Student: The target is mitochondrial rRNA methyltransferase 2 from Agaricomycetes.

Target sequence: MPLCPSFPLRAPKSPSSSSWLSRQSRDPYVKQRLMYRSRSAFKLLELDAKYGGFLGKRDVRAVVDLGAAPGGWSQVSAGKLGLPNEPEEDAVADEGSGSALPHSQPKRTGRGKDRLVVAVDLLRMNPIPGVKILQGDMLAPQTSVRIKNLLTRPGNPEGKADVVLSDMAANMTGNRIADSENSLDICRAVFAFTKDHLRSAESVGRRRGGVLVLKHFAHPLMTEFRKEYLDPSFADVAYVKPDSSRSESNEGYWVCMGWKGLNPKPEHSES

Starting nanobody: DVQLVESGGGLVQPGGSLRLSCAASESISSSSAMAWYRQGPGEQRELVAVISRLFLTRYADSVKGRFTISRDNAKNMVYLLMSNLRPEDTAVYYCNRLNGGPWGQGTQVTVSS

Folding the sequences together gives this model.
């Protein structure tokens, strides 16, 4: 008979330590080695490492994290983008020197000033340094407008994201049919968001530019969704089950790179 | 303004179940997420569960696995099925749009032996 010679000392079992939203205020940084708010952060780190460091590319300036709470993927993204912005001495070397006002426009300078992570969830999230947080239904029209407004900046007049992340999954109810349909509806809605907001590979100028990372559960309907919507829309689509996922979980990810821009581009305001 | 009327509360023993209902005076099928909140004696109102228009759900950690939020857009109804109730679930429960107001009267849930 295996014996536990002592009870585990105070693993947080109280609502305060498991309650991500109401208890995370005033503590935006956990210990250095356990700084991520969620184990799912390691899944994104794994995906990024396996697929060419897509978050760390120099041309990646805007990341949208859909279904972000408690914020692990947003923390990873902010880190890869060098956010929060460094003090003046770190930002000076990478100024956008091609601007019309070469030395009087500090906003066009510095690496972090042009970079943004937008985190969206139904739940309120504690602040994450360098991340813009929205509470709302991320697939609602008014939320989509709010996201586009945050993304629309002098260096990004079309309000496009370079990477769209979704770690959203249907709640498992035990009804396999309903769970599959709900998961598919989420994937369809994220893809619709992607059509409106993801920067194309052509606009980036790189074959694998414009990246969608999309969580799903394995199912034949998901295979059909990939073939009908993802495969024709991206240069590369890879299925990944991260090593950090439980082996018995049906969860998987598609890493979709090289958005082809099948939707008409929004009309630009004249610049 | 959407008026929201909560019902279905009551006195239950620990381990019991209740189903709360929220009737909306106007359509809730548009782009609004709907939520249940609760407020215990002397406490701040806290989010318990939320459901998007596409039925994505989120729960407070204290109720995960015990509570289920659902919505019926055709009937303009939002529900909270509460199972395995505990004394700490004792509160007035309110329904609202996410980040909405004003608040209704709520429905009292009391869990005691």

Tutor: All the structures here are predicted, and every verdict on binding is computed from them rather than measured.

Student: Numbering each chain sequentially, the first design mutates the binder with T57L in CDR2 and L98D in CDR3. What happens?

Tutor: The modelled interface deteriorates sharply. In the parent, Thr57 hydrogen-bonds to the target's Asn171, and Leu98 rests against the target's Leu122, Gln135 and Gly136. The mutant cannot be placed reliably. Leucine cannot make threonine's side-chain hydrogen bond, and aspartate brings a charge to a partly greasy site, so either could be responsible. The starting design remains the parent.

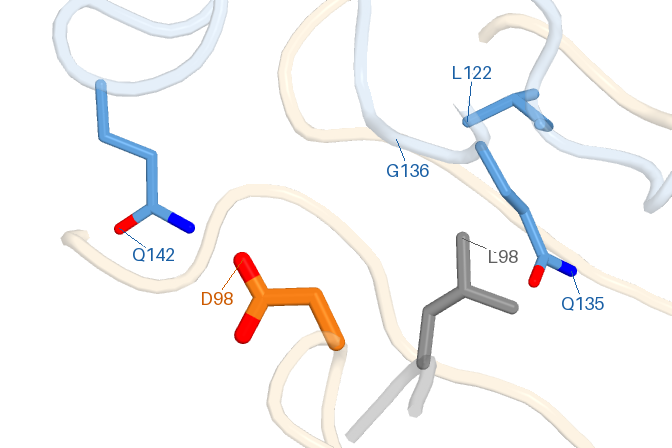
L98D, overlaid on the parent's pose, with the old side chain in gray, the new one in orange and target residues including Leu122, Gln135 and Gly136 in blue. In every panel, a dashed line is a polar contact in that particular model; the text goes by what most predictions agree on, which may be fewer bonds.

Student: What about N99K, in CDR3?

Tutor: The modelled interface deteriorates badly. Asn99 forms hydrogen bonds with the target's Arg124 and Gln135, whereas the lysine version has no dependable pose. Lysine cannot accept a hydrogen bond and would put a positive charge near that arginine, which may explain the loss.

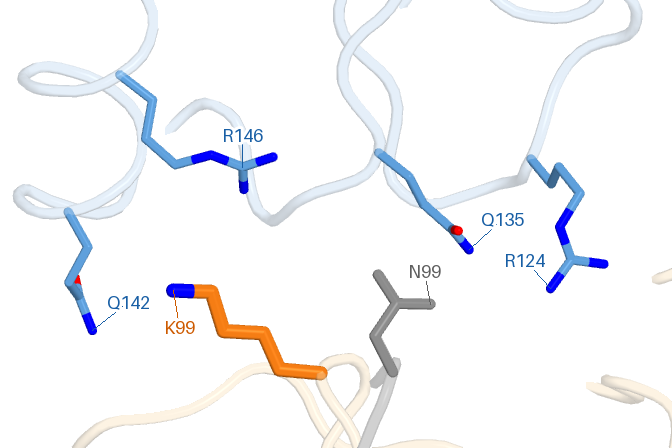
N99K beside the target's Arg124 and Gln135.

Student: How do S52N and F55K, both in CDR2, fare together?

Tutor: They greatly improve the modelled interface, and this design becomes the parent. Ser52 touches the target's Leu122; Asn52 keeps that contact and also reaches the target's Asp137, forming a hydrogen bond. Phe55 has no consistent partner, and Lys55 only grazes the target's Asn171. The new bond is an appealing explanation, but replacing an unused aromatic group with a water-friendly one may also matter.

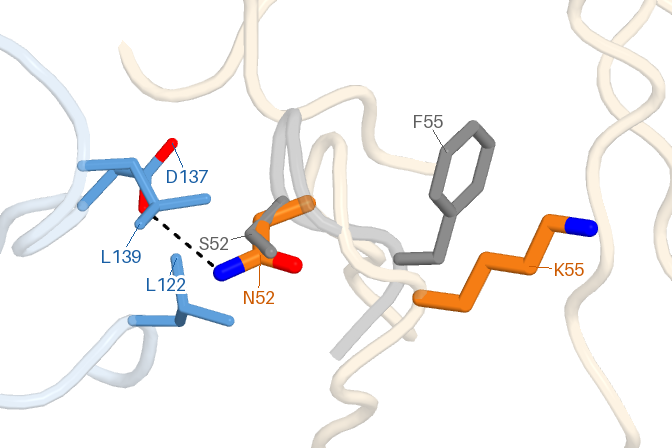
S52N and F55K with the target's Leu122, Asp137 and Leu139.

Student: What does A33V do in CDR1?

Tutor: It causes a large deterioration in the modelled interface. Ala33 sits against the target's Asp137, and valine touches the target's Leu122 as well. But the binder shifts: its Val50 gains contact with target Leu123, while its Leu98 loses Leu122. There is probably too little room here for a branched side chain.

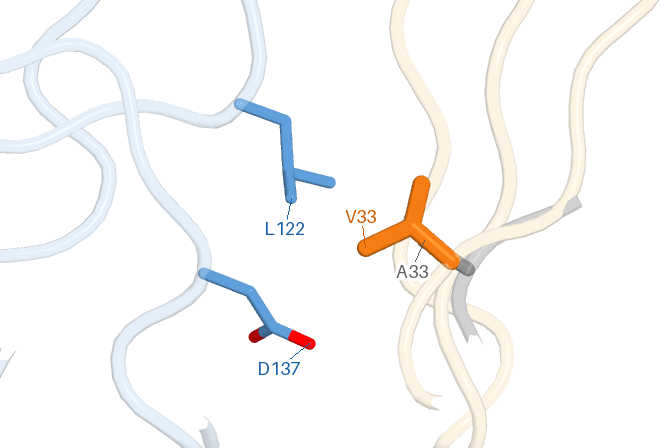
A33V near the target's Leu122 and Asp137, with the old binder overlaid on the new pose.

Student: And L54V, in CDR2?

Tutor: The modelled interface improves, so Val54 is carried forward. Both side chains lie against the target's Leu139 and Asp185, so the contacts alone don't explain the gain. Perhaps the shorter hydrophobic group fits more comfortably between the loop and the helix that carry those residues.

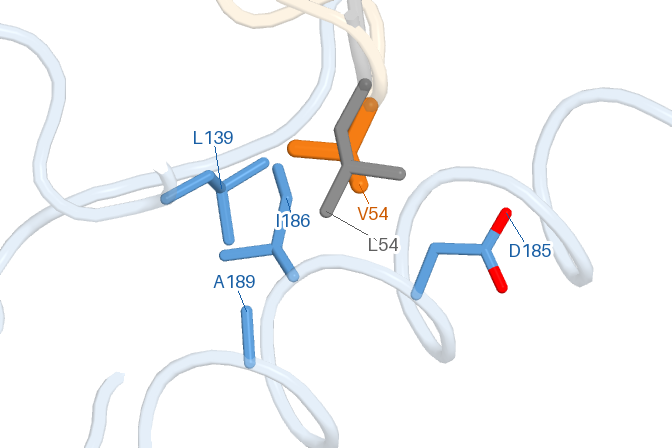
L54V among the target's Leu139, Asp185, Ile186 and Ala189.

Student: What comes of R53L, next door?

Tutor: The modelled interface is essentially unchanged, and the parent keeps Arg53. Arginine and leucine each just brush the target's Leu139. Since trading a charged side chain for a greasy one matters so little, this position seems peripheral.

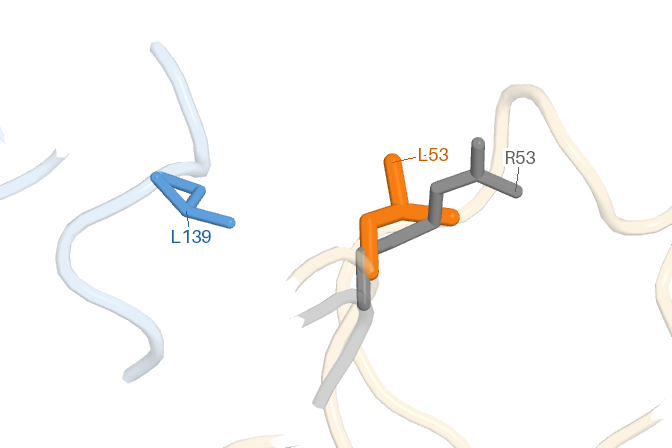
R53L next to the target's Leu139.

Student: How does N52L turn out?

Tutor: Here the modelled interface deteriorates severely. Asn52 touches the target's Leu122 and hydrogen-bonds to its Asp137; with leucine, no trustworthy pose emerges. The two side chains are similar in size, which suggests that the target's carboxylate needs a polar partner.

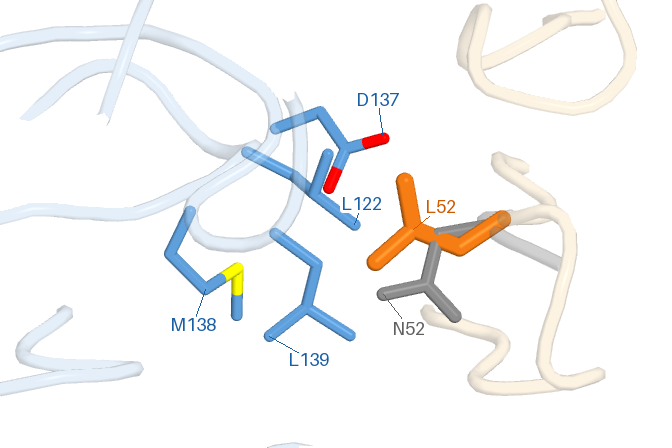
N52L with the target's Leu122, Asp137 and Leu139.

Student: What is the effect of L56F, also in CDR2?

Tutor: It improves the modelled interface and joins the parent. Like leucine, Phe56 nestles against the target's Leu122, Met168 and Ile186, and its larger ring plausibly fills that hydrophobic patch better. Nearby, the binder's Arg58 gains a hydrogen bond to the backbone of target Ala69, while its Asn52 loses touch with Leu122.

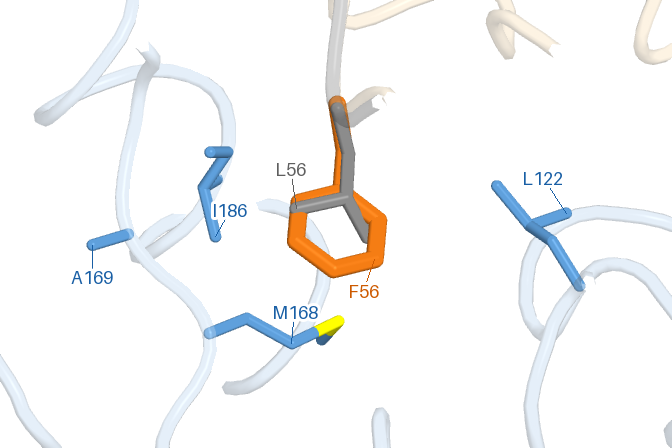
L56F amid the target's Leu122, Met168, Ala169 and Ile186.

Student: Suppose R53G and R58Y are combined in CDR2?

Tutor: The modelled interface deteriorates steeply. In the parent, Arg58 forms a salt bridge with the target's Asp121, hydrogen-bonds to its backbone at Gly67 and Ala69, and lies along its Leu122 and Leu123. Arg53 merely skims target Leu139. The mutant has no reliable placement. Tyrosine lacks arginine's charge and fan of hydrogen-bond donors, making it the likelier cause, though this pair cannot prove that.

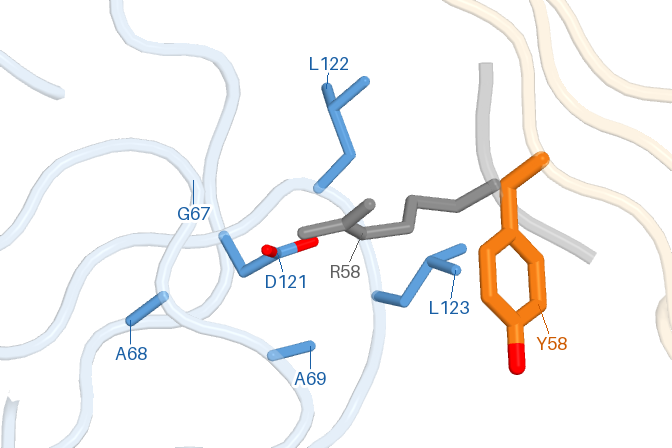
R58Y with the target's Gly67, Ala69, Asp121, Leu122 and Leu123.

Student: What happens with N52H?

Tutor: A large deterioration of the modelled interface follows. Histidine keeps asparagine's hydrogen bond to the target's Asp137 and adds contacts with its Leu122 and Leu139, but the binder moves. Binder residues Leu47, Lys55 and Thr57 gain interactions with target Leu123, Asn182 and Ala169, respectively, while the binder's Ala33, Val50 and Val54 lose theirs with Asp137, Leu122 and Leu139. The ring may be too bulky to make that bond in the original seating.

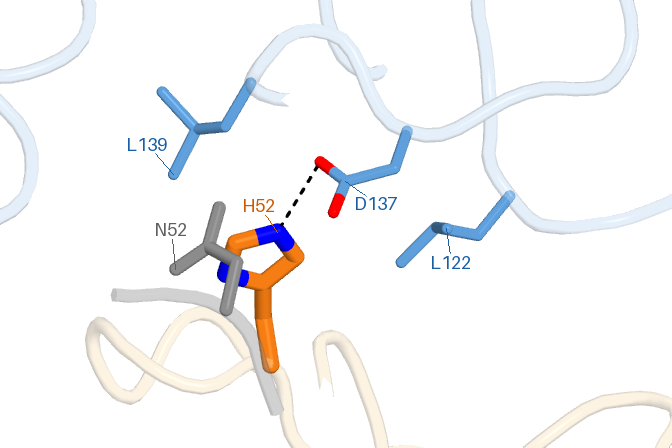
N52H beside the target's Leu122, Asp137 and Leu139.

Student: And V54T together with T57A?

Tutor: The modelled interface deteriorates substantially. In the current parent, Val54 contacts the target's Leu139, Asp185, Ile186 and Ala189. Threonine, similarly shaped but more polar, loses Ile186 and Ala189. Meanwhile, Ala57 lacks the hydroxyl of Thr57, and the hydrogen bond to target Asn171 gives way to a faint touch. Either loss, or both, could account for the result.

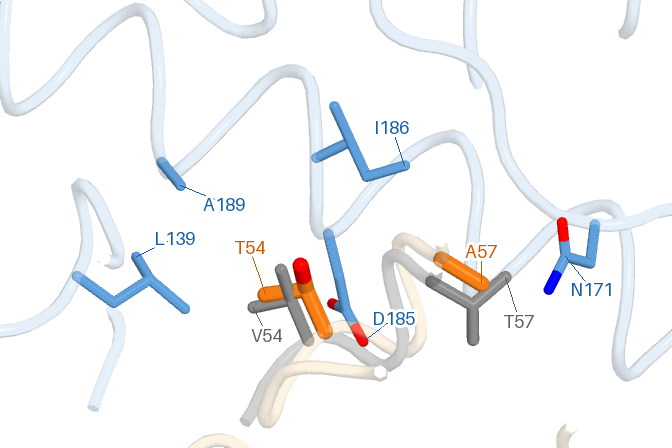
V54T and T57A with the target's Leu139, Asn171, Asp185, Ile186 and Ala189.

Student: How does K55W compare with the parent?

Tutor: The modelled interface deteriorates. Lys55 hardly reaches the target's Asn182, whereas tryptophan settles against it, so the extra contact does not explain the outcome. A large aromatic group may simply be a poor match for this polar spot on the target's helix.

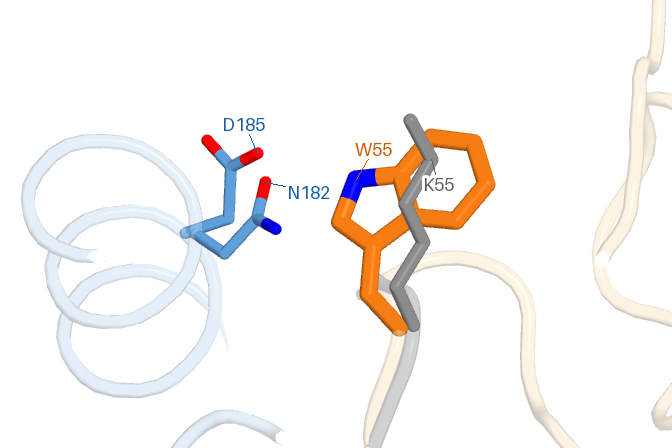
K55W near the target's Asn182 and Asp185.

Student: What about R53G paired with L98Y?

Tutor: The modelled interface holds about level, and the parent stays. Gly53, like arginine, makes only glancing contact with the target's Leu139. Tyr98 preserves leucine's contacts with the target's Leu122 and Gly136 and adds a hydrogen bond to the Leu122 backbone, with no net gain for the pair. That R53G is tolerated here also points toward R58Y as the problem in the earlier pairing.

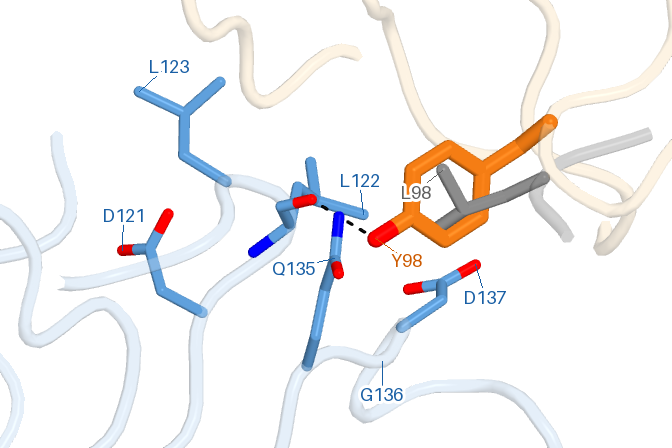
L98Y alongside the target's Leu122, Gln135 and Gly136.

Student: What does R58M do?

Tutor: It makes the modelled interface deteriorate sharply. Methionine lies against the target's Ala69, Asp121, Leu122 and Leu123, but arginine's salt bridge and backbone hydrogen bonds are gone. Fresh contacts from the binder's Leu47, Asn52 and Arg53 do not compensate. This single mutation suggests that filling the space is not enough without arginine's charged, hydrogen-bonding tip.

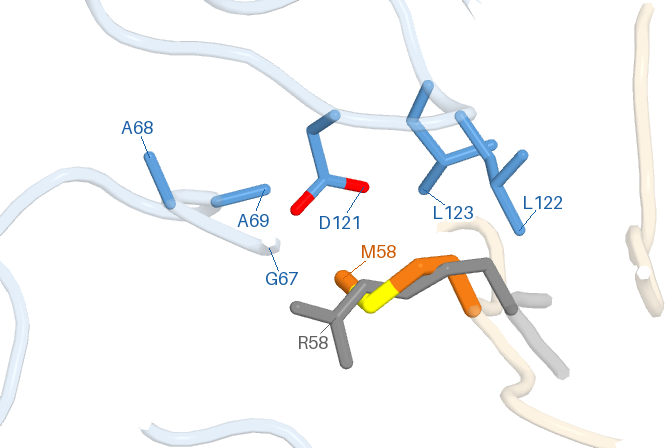
R58M among the target's Gly67, Ala69, Asp121, Leu122 and Leu123.

Student: How does a design with F56L and L98D fare?

Tutor: Its modelled interface deteriorates greatly. Leu56 still meets the target's Leu122, Met168 and Ile186, but the binder's Arg58 loses the bond to target Ala69 that arrived with phenylalanine. Asp98 has no stable contact where leucine touched the target's Leu122 and Gly136. Undoing an earlier gain probably costs something, and a charge that prefers water to this surface likely adds to it.

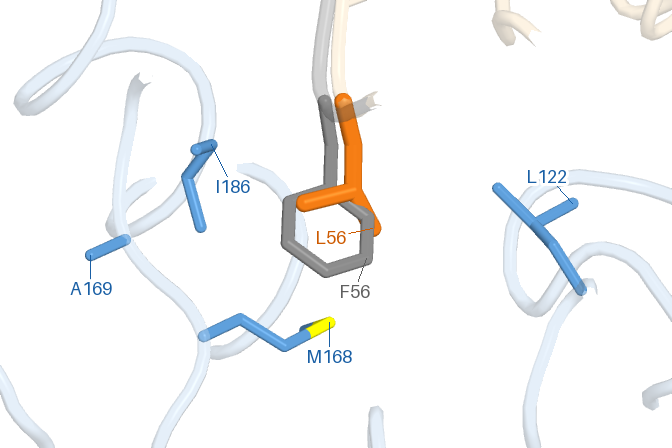
F56L with the target's Leu122, Met168, Ala169 and Ile186.

Student: And N52L, now on the parent that carries Phe56?

Tutor: Once again the modelled interface deteriorates severely. Asn52 touches and hydrogen-bonds to the target's Asp137, while the leucine design finds no convincing pose. The aromatic ring at binder position 56 apparently cannot make up for losing that polar partner.

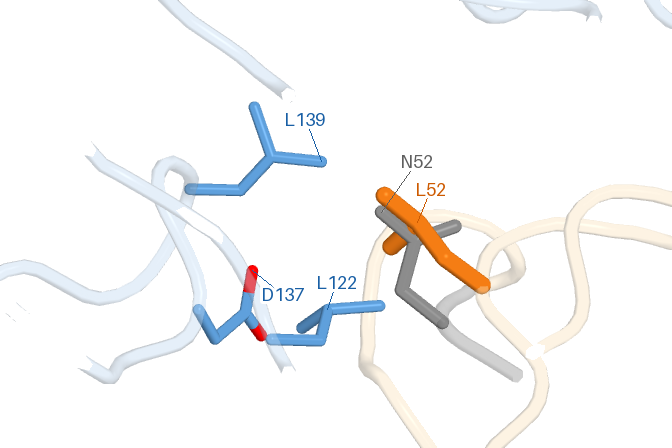
N52L near the target's Leu122, Asp137 and Leu139.

Student: What about N52R?

Tutor: The modelled interface deteriorates by a wide margin. Arginine could in principle replace asparagine's hydrogen bond with a salt bridge to the target's Asp137, yet the binder cannot be positioned with any certainty. Taken with serine, leucine and histidine, this suggests that the site needs both a hydrogen-bond donor and a particular reach.

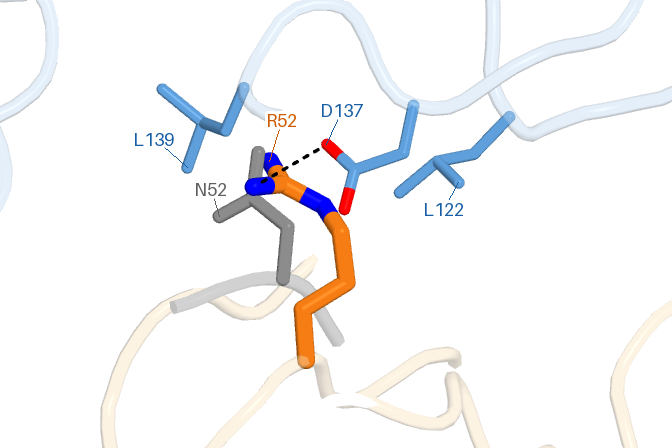
N52R next to the target's Leu122, Asp137 and Leu139.

Student: Which design is best overall?

Tutor: The one carrying S52N, L54V, F55K and L56F, all in CDR2. Its modelled interface is greatly improved over the start and is predicted with confidence.

Final sequence: DVQLVESGGGLVQPGGSLRLSCAASESISSSSAMAWYRQGPGEQRELVAVINRVKFTRYADSVKGRFTISRDNAKNMVYLLMSNLRPEDTAVYYCNRLNGGPWGQGTQVTVSS

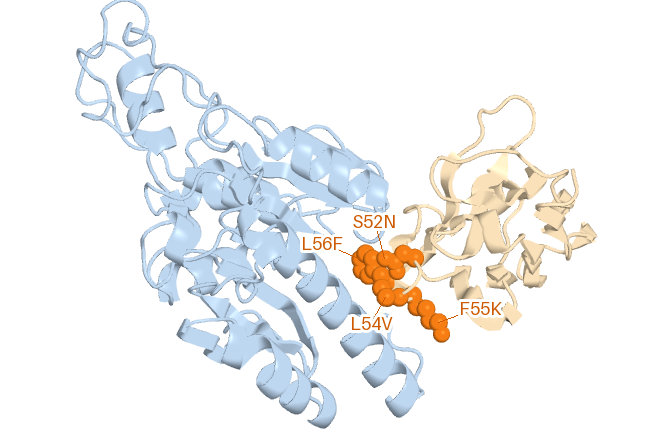
The whole final complex, with the target in pale blue, the binder in pale orange and the side chains changed from the start as orange spheres.

Student: So what does this target want from a binder?

Tutor: The predictions favor an interface carried mostly by CDR2, with well-fitted polar groups beside hydrophobic ones. On the polar side, they favor arginine at binder position 58 for the target's Asp121 and the backbone of its Gly67 and Ala69, and asparagine at 52 for its Asp137. Threonine at 57 supplies a hydrogen bond to target Asn171, though its value is never isolated.

On the hydrophobic side, they favor phenylalanine at 56 against the target's Leu122, Met168 and Ile186, and compact valine at 54 between its Leu139 and the nearby helix. The binder's Val50 and Leu98 also cover Leu122, and tyrosine appears acceptable at 98. Binder position 53 is permissive, while 55 does better with lysine than with tryptophan.

The things to avoid are extra bulk at 33, a greasy or larger residue at 52, the loss of arginine at 58, and probably aspartate at 98. In these models, added contacts are a poor trade when they unseat the binder or replace its key polar bonds.